Editing a nanobody against a DUF2000 domain-containing protein

The target was a DUF2000 domain-containing protein from Bacillota, represented by this sequence: MSIEENKCVMIIDSTLPLGLIANTSAILGITLGHKLNSIIGEDLIDASQTKHLGITNIPIPILNGSTTTIHEVLEKIKNNNWNDLVIVDFSNTAQTCKDYQIYKEKVKSIPSAMFQYLGIGLYGSSRKINKLTGNMPLLR

The starting nanobody, numbered sequentially along its chain, was this: QVQLVESGGGLVQPGRSLRLSCAASGYNFSNYVMAWYRQAPGKQRELVASILTPSRTYYADSVKGRFTISRDNGKNTVYLQMNSLKPEDTAVYYCNVGSGDYWGQGTQVTVSS

Here is the predicted structure of the unmutated complex.
Amino acid sequence: MSIEENKCVMIIDSTLPLGLIANTSAILGITLGHKLNSIIGEDLIDASQTKHLGITNIPIPILNGSTTTIHEVLEKIKNNNWNDLVIVDFSNTAQTCKDYQIYKEKVKSIPSAMFQYLGIGLYGSSRKINKLTGNMPLLR
Amino acid sequence: QVQLVESGGGLVQPGRSLRLSCAASGYNFSNYVMAWYRQAPGKQRELVASILTPSRTYYADSVKGRFTISRDNGKNTVYLQMNSLKPEDTAVYYCNVGSGDYWGQGTQVTVSS
């Protein structure tokens, strides 16, 4: 029972092409790995004395979603004032920009309701994460 | 090839109504945010309304209560019902999908006595 512990999930638009699903999860994972000091395990040495870099030490299930379900989740977090959750998003705006400075300028002019989300990553209390995502199936 | 075609603009007197349509083709946009923007001469393009689902809509303060956005996913089309039109609503109206790079050519709305 890990209810007292934290949980990490991703919600990704299942209608995306396979390559874009993979890229979206990679981008979300990079930010989560950077923001969360405790989710990368130590480097390992195998029986041949070869070093393997540490990877995530927790599961990161990827849930089947859509921009609609992502908006619903984000709205619930806001309405419950769950400011302690770590949230990273990746949108069509981010995906289509050539560089980060262009992305930065576009985001300034986009209301939250206008984002076309490709995916989000969530980290925090297992109780809060389960309440937000408990009915969502895994991405197959 | 994706195309967005706006229609329904025209010249109307203040207080009258217009209904704009934007027909999308070349892709199914049912899961996309669709939106109406407008641009008056000498001003920046501004968001007027957006819709994802019938219960998830957004309106600029200047048009709340007067404009209604809707969509018909079977026709891949978004609509803007514009009531109680004012001279300040005069602009070229554009539709947009997914907050992305696809824009129509626009339709002119002129509200003048």

Every structure and every effect on binding described here was computed, and none was measured.

The first candidate, R56I in the binder's CDR2, far outperformed the starting design in silico. The arginine had rested against target E72 and formed a salt bridge with E75, whereas the isoleucine settled on target H71. Binder L52 now reached H71 too, and a salt bridge from binder D101 to target K106 disappeared. Compact nonpolar packing on this helix was apparently worth more than the charge pairs, which often contribute little when exposed to water. R56I was carried forward.

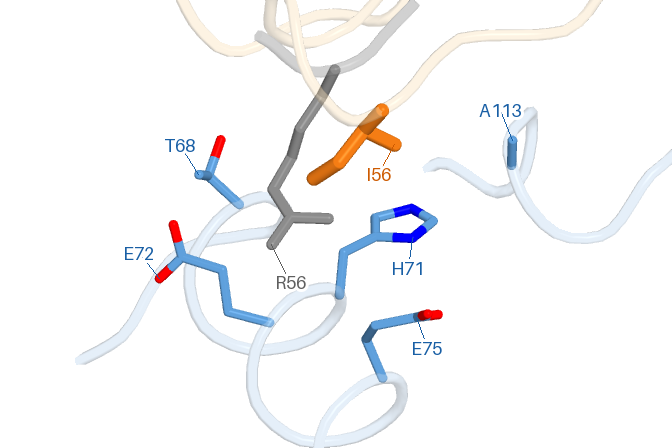
R56I is shown near target H71, E72 and E75, with the old side chain gray, the new one orange and target residues blue. Each close-up shows one of several predicted models, with close polar atoms joined by dashes; only those that persist from model to model count as bonds in the text.

With V33Y, in CDR1, predicted affinity decreased sharply. The valine had lain against target M114 while its backbone hydrogen-bonded to target Q116. The model could not place the tyrosine version reliably, so there were no new contacts to read, but a large ring probably did not fit there.

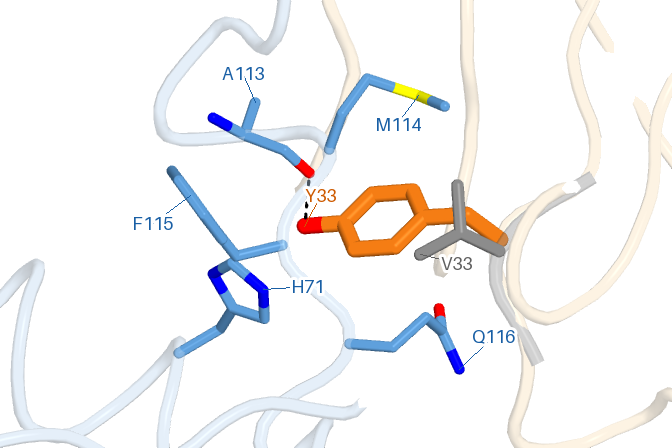
V33Y is shown beside target M114, F115 and Q116.

Next came Y32G+Y58F, in CDR1 and CDR2, which was much less likely to bind, by the model. Binder F58 still met target P111, as the tyrosine had, but G32 only grazed target Q116, where a ring had packed before. Backbone hydrogen bonds from binder N31 to target Q116 and from binder G98 to target N92 were lost, although binder V33 gained packing on Q116. The flexible glycine was the likelier cause, but neither edit was tried alone.

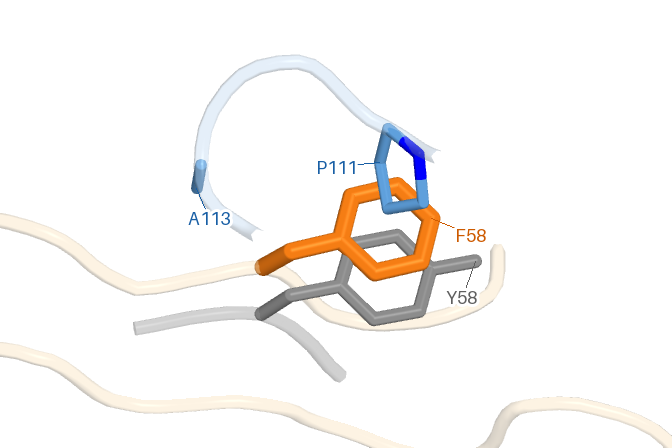
Y58F is shown with target P111 and A113.

Y32F on its own was predicted to be tolerated, coming out about level with the best design so far, and was not adopted. Phenylalanine leaned on target Q116 just as tyrosine had, which suggested that the hydroxyl added little.

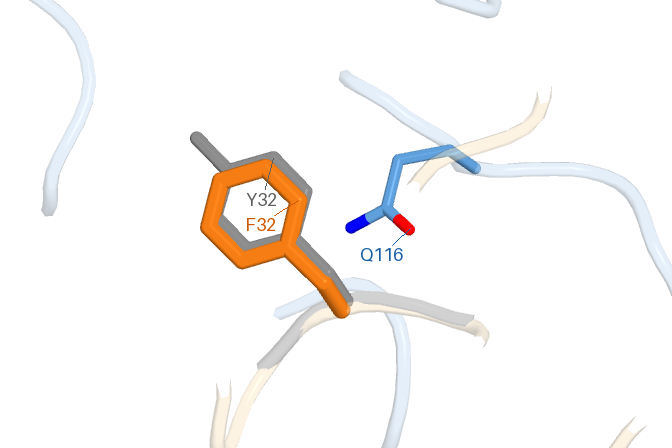
Y32F is shown next to target Q116.

Y32F+I56L underperformed in silico. Both binder positions kept their target partners, Q116 and H71. Around them, however, binder Y58 shifted from target P111 to A113, and target M114 traded contact with binder S50 for contact with A35. Since Y32F had been neutral, the result pointed to the leucine, which matches isoleucine in size but branches farther from the backbone.

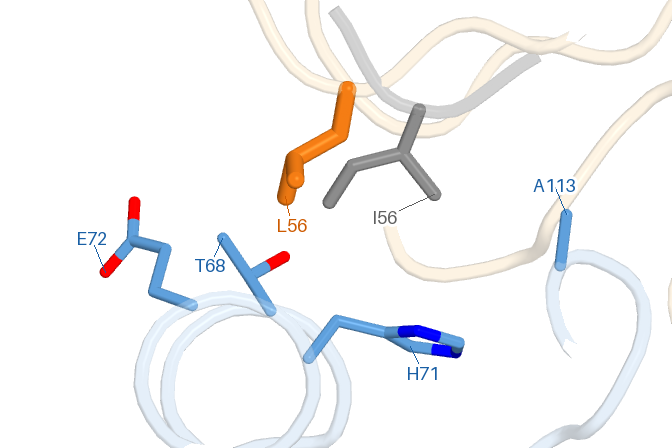
I56L is shown among target T68, H71, E72 and A113.

Predicted affinity also decreased with I56T+S99T, in CDR2 and CDR3. Binder T56 kept target H71 and added A113, though with a smaller, more polar side chain. Binder S99 had hydrogen-bonded to the backbone of target M114, while T99 merely packed against that residue. Either change could have accounted for the decline.

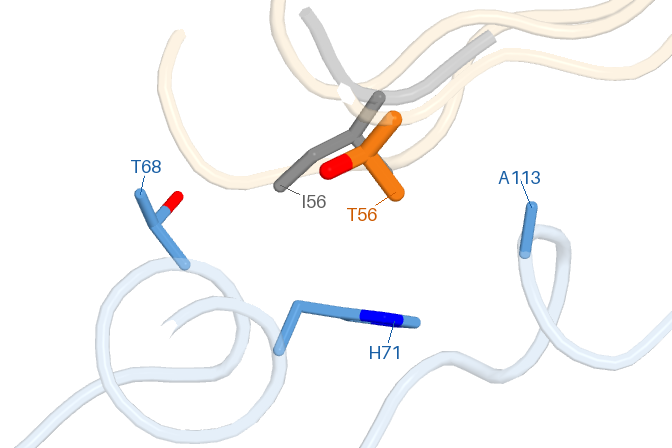
I56T is shown with target T68, H71 and A113.

V33L+S99T was predicted to be severely damaging. Both original residues had engaged target M114, one by packing and the other by a hydrogen bond, and the edited binder had no dependable position on the target. Crowding around the methionine was plausible, though this pair could not show which edit mattered more.

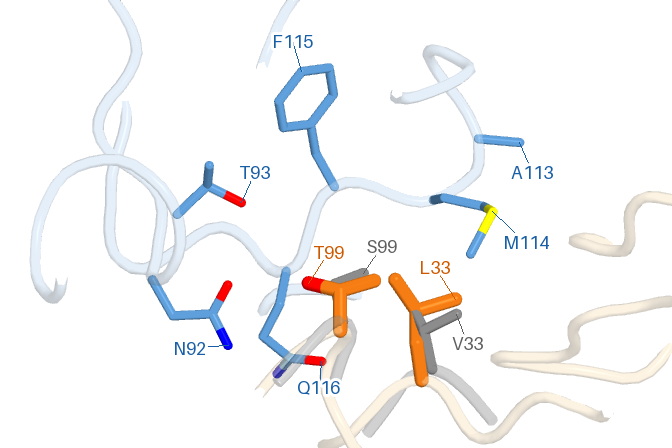
V33L+S99T is shown around target N92, T93, M114 and Q116.

The CDR2 pair S50L+L52G fell far behind the best design so far in silico. Binder S50 had touched target M114, and L52 had covered target T67, T68 and H71. No trustworthy complex emerged. The edits may have added bulk where space was short while stripping it from the face of the helix.

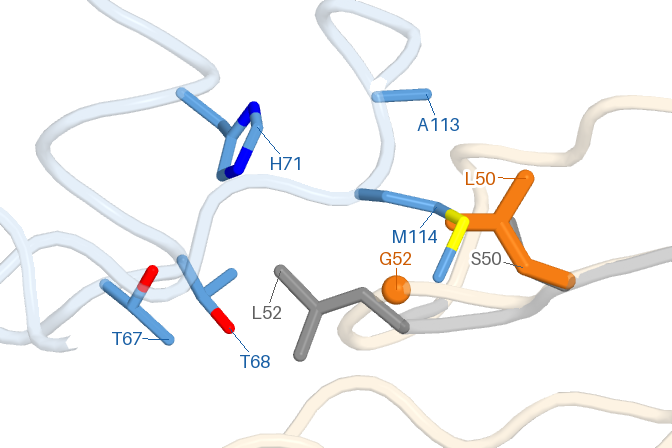
S50L+L52G is laid onto the earlier design's pose, near target T67, T68, H71 and M114.

By the model, L52W+Y58D was also far less likely to bind, and its placement was uncertain. Tryptophan may have been too large for the leucine's spot on the target helix. Equally, aspartate put a charge where an aromatic ring had lain on target P111, and proline generally makes a good partner for such rings.

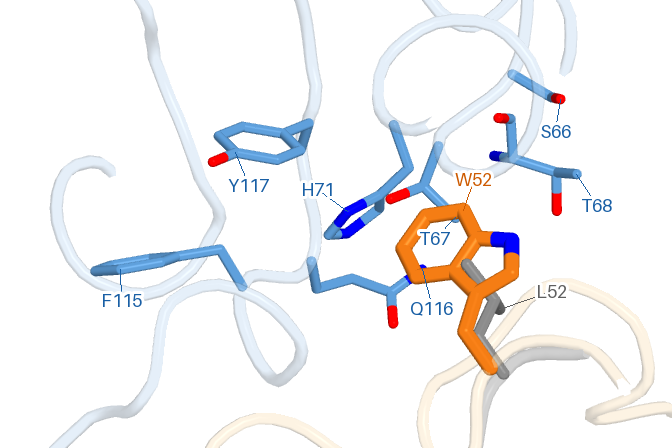
L52W is laid onto the earlier design's pose, near target T67, T68, H71 and F115.

With L52I+S99N, predicted affinity increased. Binder I52 kept target T68 and H71 but gave up T67. Binder N99 exchanged the serine's bond to the target M114 backbone for a hydrogen bond to target T93, and it packed against M114 as well. Elsewhere, binder N31 met target S66, and binder A35 met M114. The longer reach of the amide may have helped, though the two edits were never separated. Both joined R56I in the best design so far.

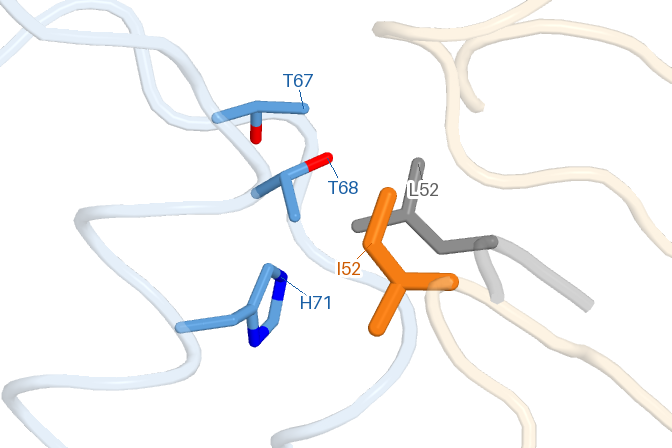
L52I is shown against target T67, T68 and H71.

A35V+S50T, in CDR1 and CDR2, underperformed that design by a wide margin in silico. Binder A35 had sat against target M114, and S50 had only brushed target A113 and M114. Each edit added a branch close to the backbone, and the model found no convincing arrangement, perhaps because the methionine no longer had room.

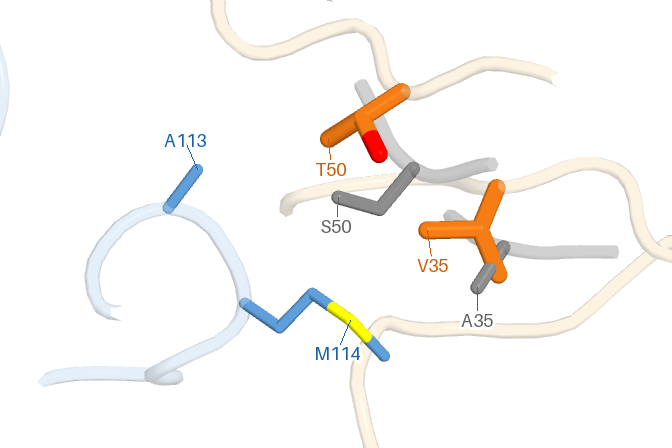
A35V+S50T is shown beside target A113 and M114.

Y58G+G98T, in CDR2 and CDR3, brought a large decrease in predicted affinity. The first edit removed the ring that lay on target P111. The second put a side chain on a glycine whose backbone bonded to target N92, and glycine can adopt backbone shapes that threonine resists. Without a reliable structure, either explanation remained possible.

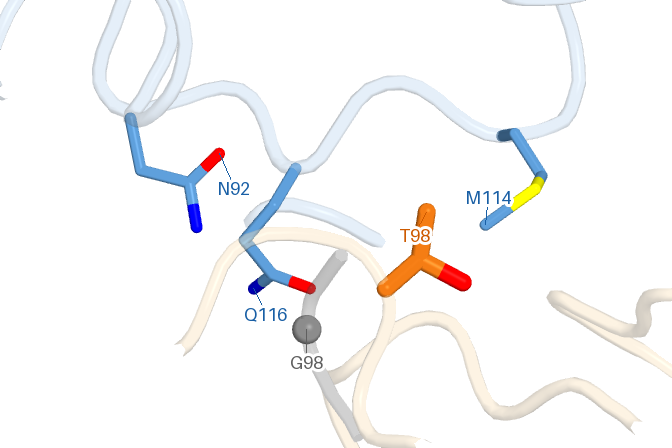
G98T is laid onto the earlier design's pose, near target N92, M114 and Q116.

Y32F+S55T, in CDR1 and CDR2, was predicted to be advantageous, and both edits were kept. The contacts did not explain why: the ring at binder position 32 stayed on target Q116, and neither serine nor threonine at 55 touched the target consistently. Y32F had been neutral in an earlier background, which hinted at an indirect role for T55, but S55T was never tried alone.

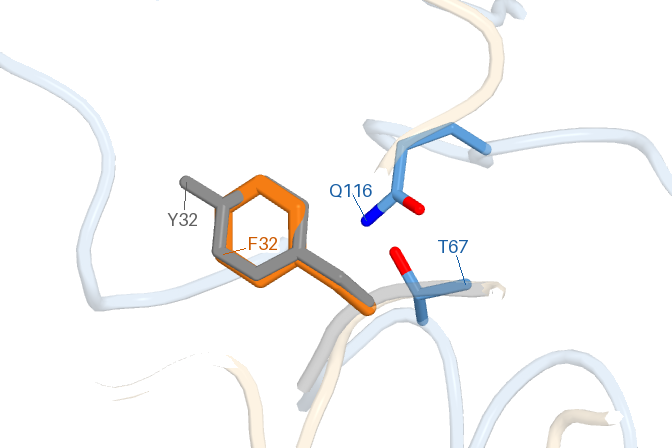
Y32F is shown with target T67 and Q116.

V33L by itself made the binder much less likely to bind, by the model. Valine had held target M114 and Q116, while the leucine version could not be positioned with confidence. This suggested that V33L could have accounted for the earlier loss with V33L+S99T. Together with V33Y, it implied little room beyond a valine.

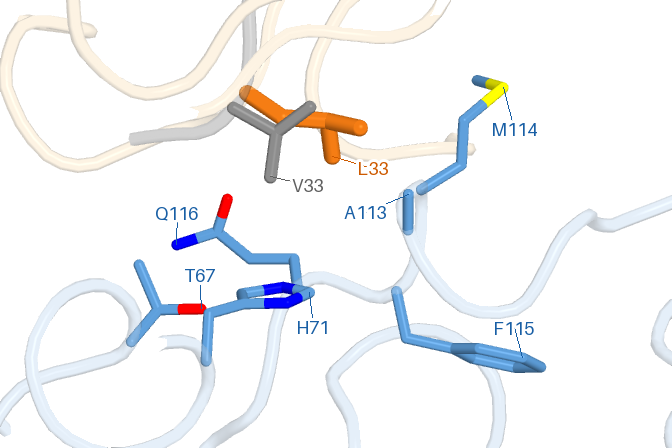
V33L is shown near target H71, M114 and Q116.

I52Y, in CDR2, was predicted to be highly damaging. Isoleucine had nestled against target T68 and H71, and tyrosine left no credible binding geometry. As with the tryptophan tried there before, an aromatic ring may have been too bulky beside the helix.

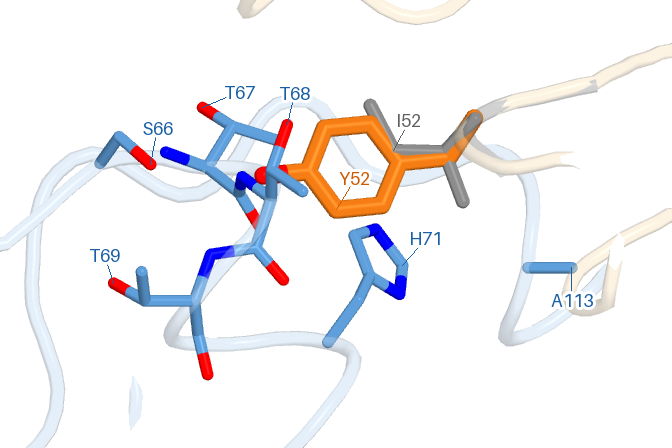
I52Y is laid onto the earlier design's pose, near target T67, T68 and H71.

Predicted affinity dropped steeply with N31T+N99Y, in CDR1 and CDR3. Binder N31 had touched target S66, hydrogen-bonded to T68 and made a backbone bond to Q116, while binder N99 had linked target T93 and M114. The new complex was too uncertain to interpret. A shorter threonine or a much larger tyrosine could each have broken an amide's hydrogen bond.

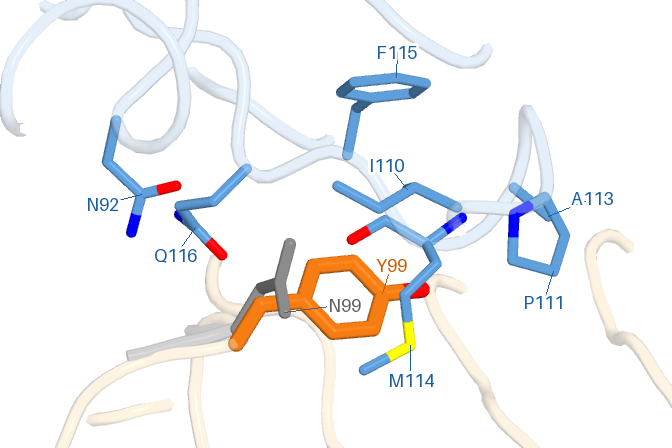
N99Y is laid onto the earlier design's pose, near target N92, I110 and M114.

The best design overall carried Y32F+L52I+S55T+R56I+S99N. It far outperformed the starting nanobody in silico, although its interface was predicted with only moderate confidence.

Its sequence was this: QVQLVESGGGLVQPGRSLRLSCAASGYNFSNFVMAWYRQAPGKQRELVASIITPTITYYADSVKGRFTISRDNGKNTVYLQMNSLKPEDTAVYYCNVGNGDYWGQGTQVTVSS

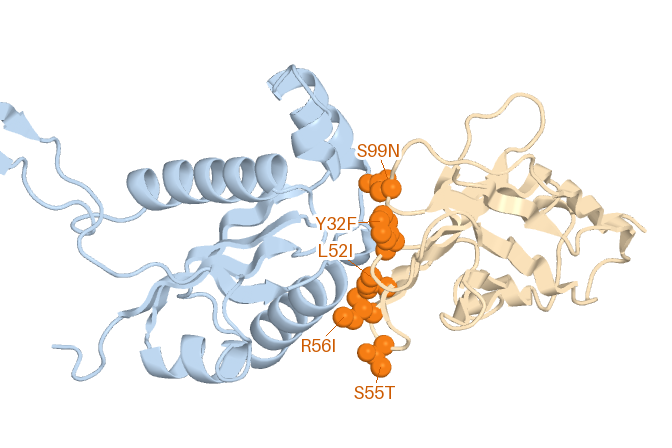
The whole final complex is shown with the target pale blue, the binder pale orange and side chains that differ from the start as orange spheres.

So what did this target want from a binder? The predictions favored a snug, largely nonpolar seat for target M114, built from binder V33, A35 and N99 together with framework residues Y37 and L47. Valine suited position 33, and small residues appeared to suit 35 and 50. Along the target helix they favored branched aliphatic side chains, with binder I52 on target T68 and H71, and binder I56 ending up against target H71, E72 and E75. Isoleucine in place of arginine at 56 gave the clearest predicted gain from a single edit.

Around that core, the favored designs kept aromatic rings at binder 32 and 58, facing target Q116 and P111. They also kept asparagines at 31 and 99, bonded to target T68 and T93, and backbone hydrogen bonds from binder N31 and V33 to target Q116 and from binder G98 to target N92. The predictions argued most directly against enlarging V33 or placing tyrosine at 52. On the weaker evidence of paired edits, they also discouraged adding bulk at 35, 50 or 98, putting a large ring at 99, using leucine or threonine at 56, and cutting 32, 52 or 58 back to glycine.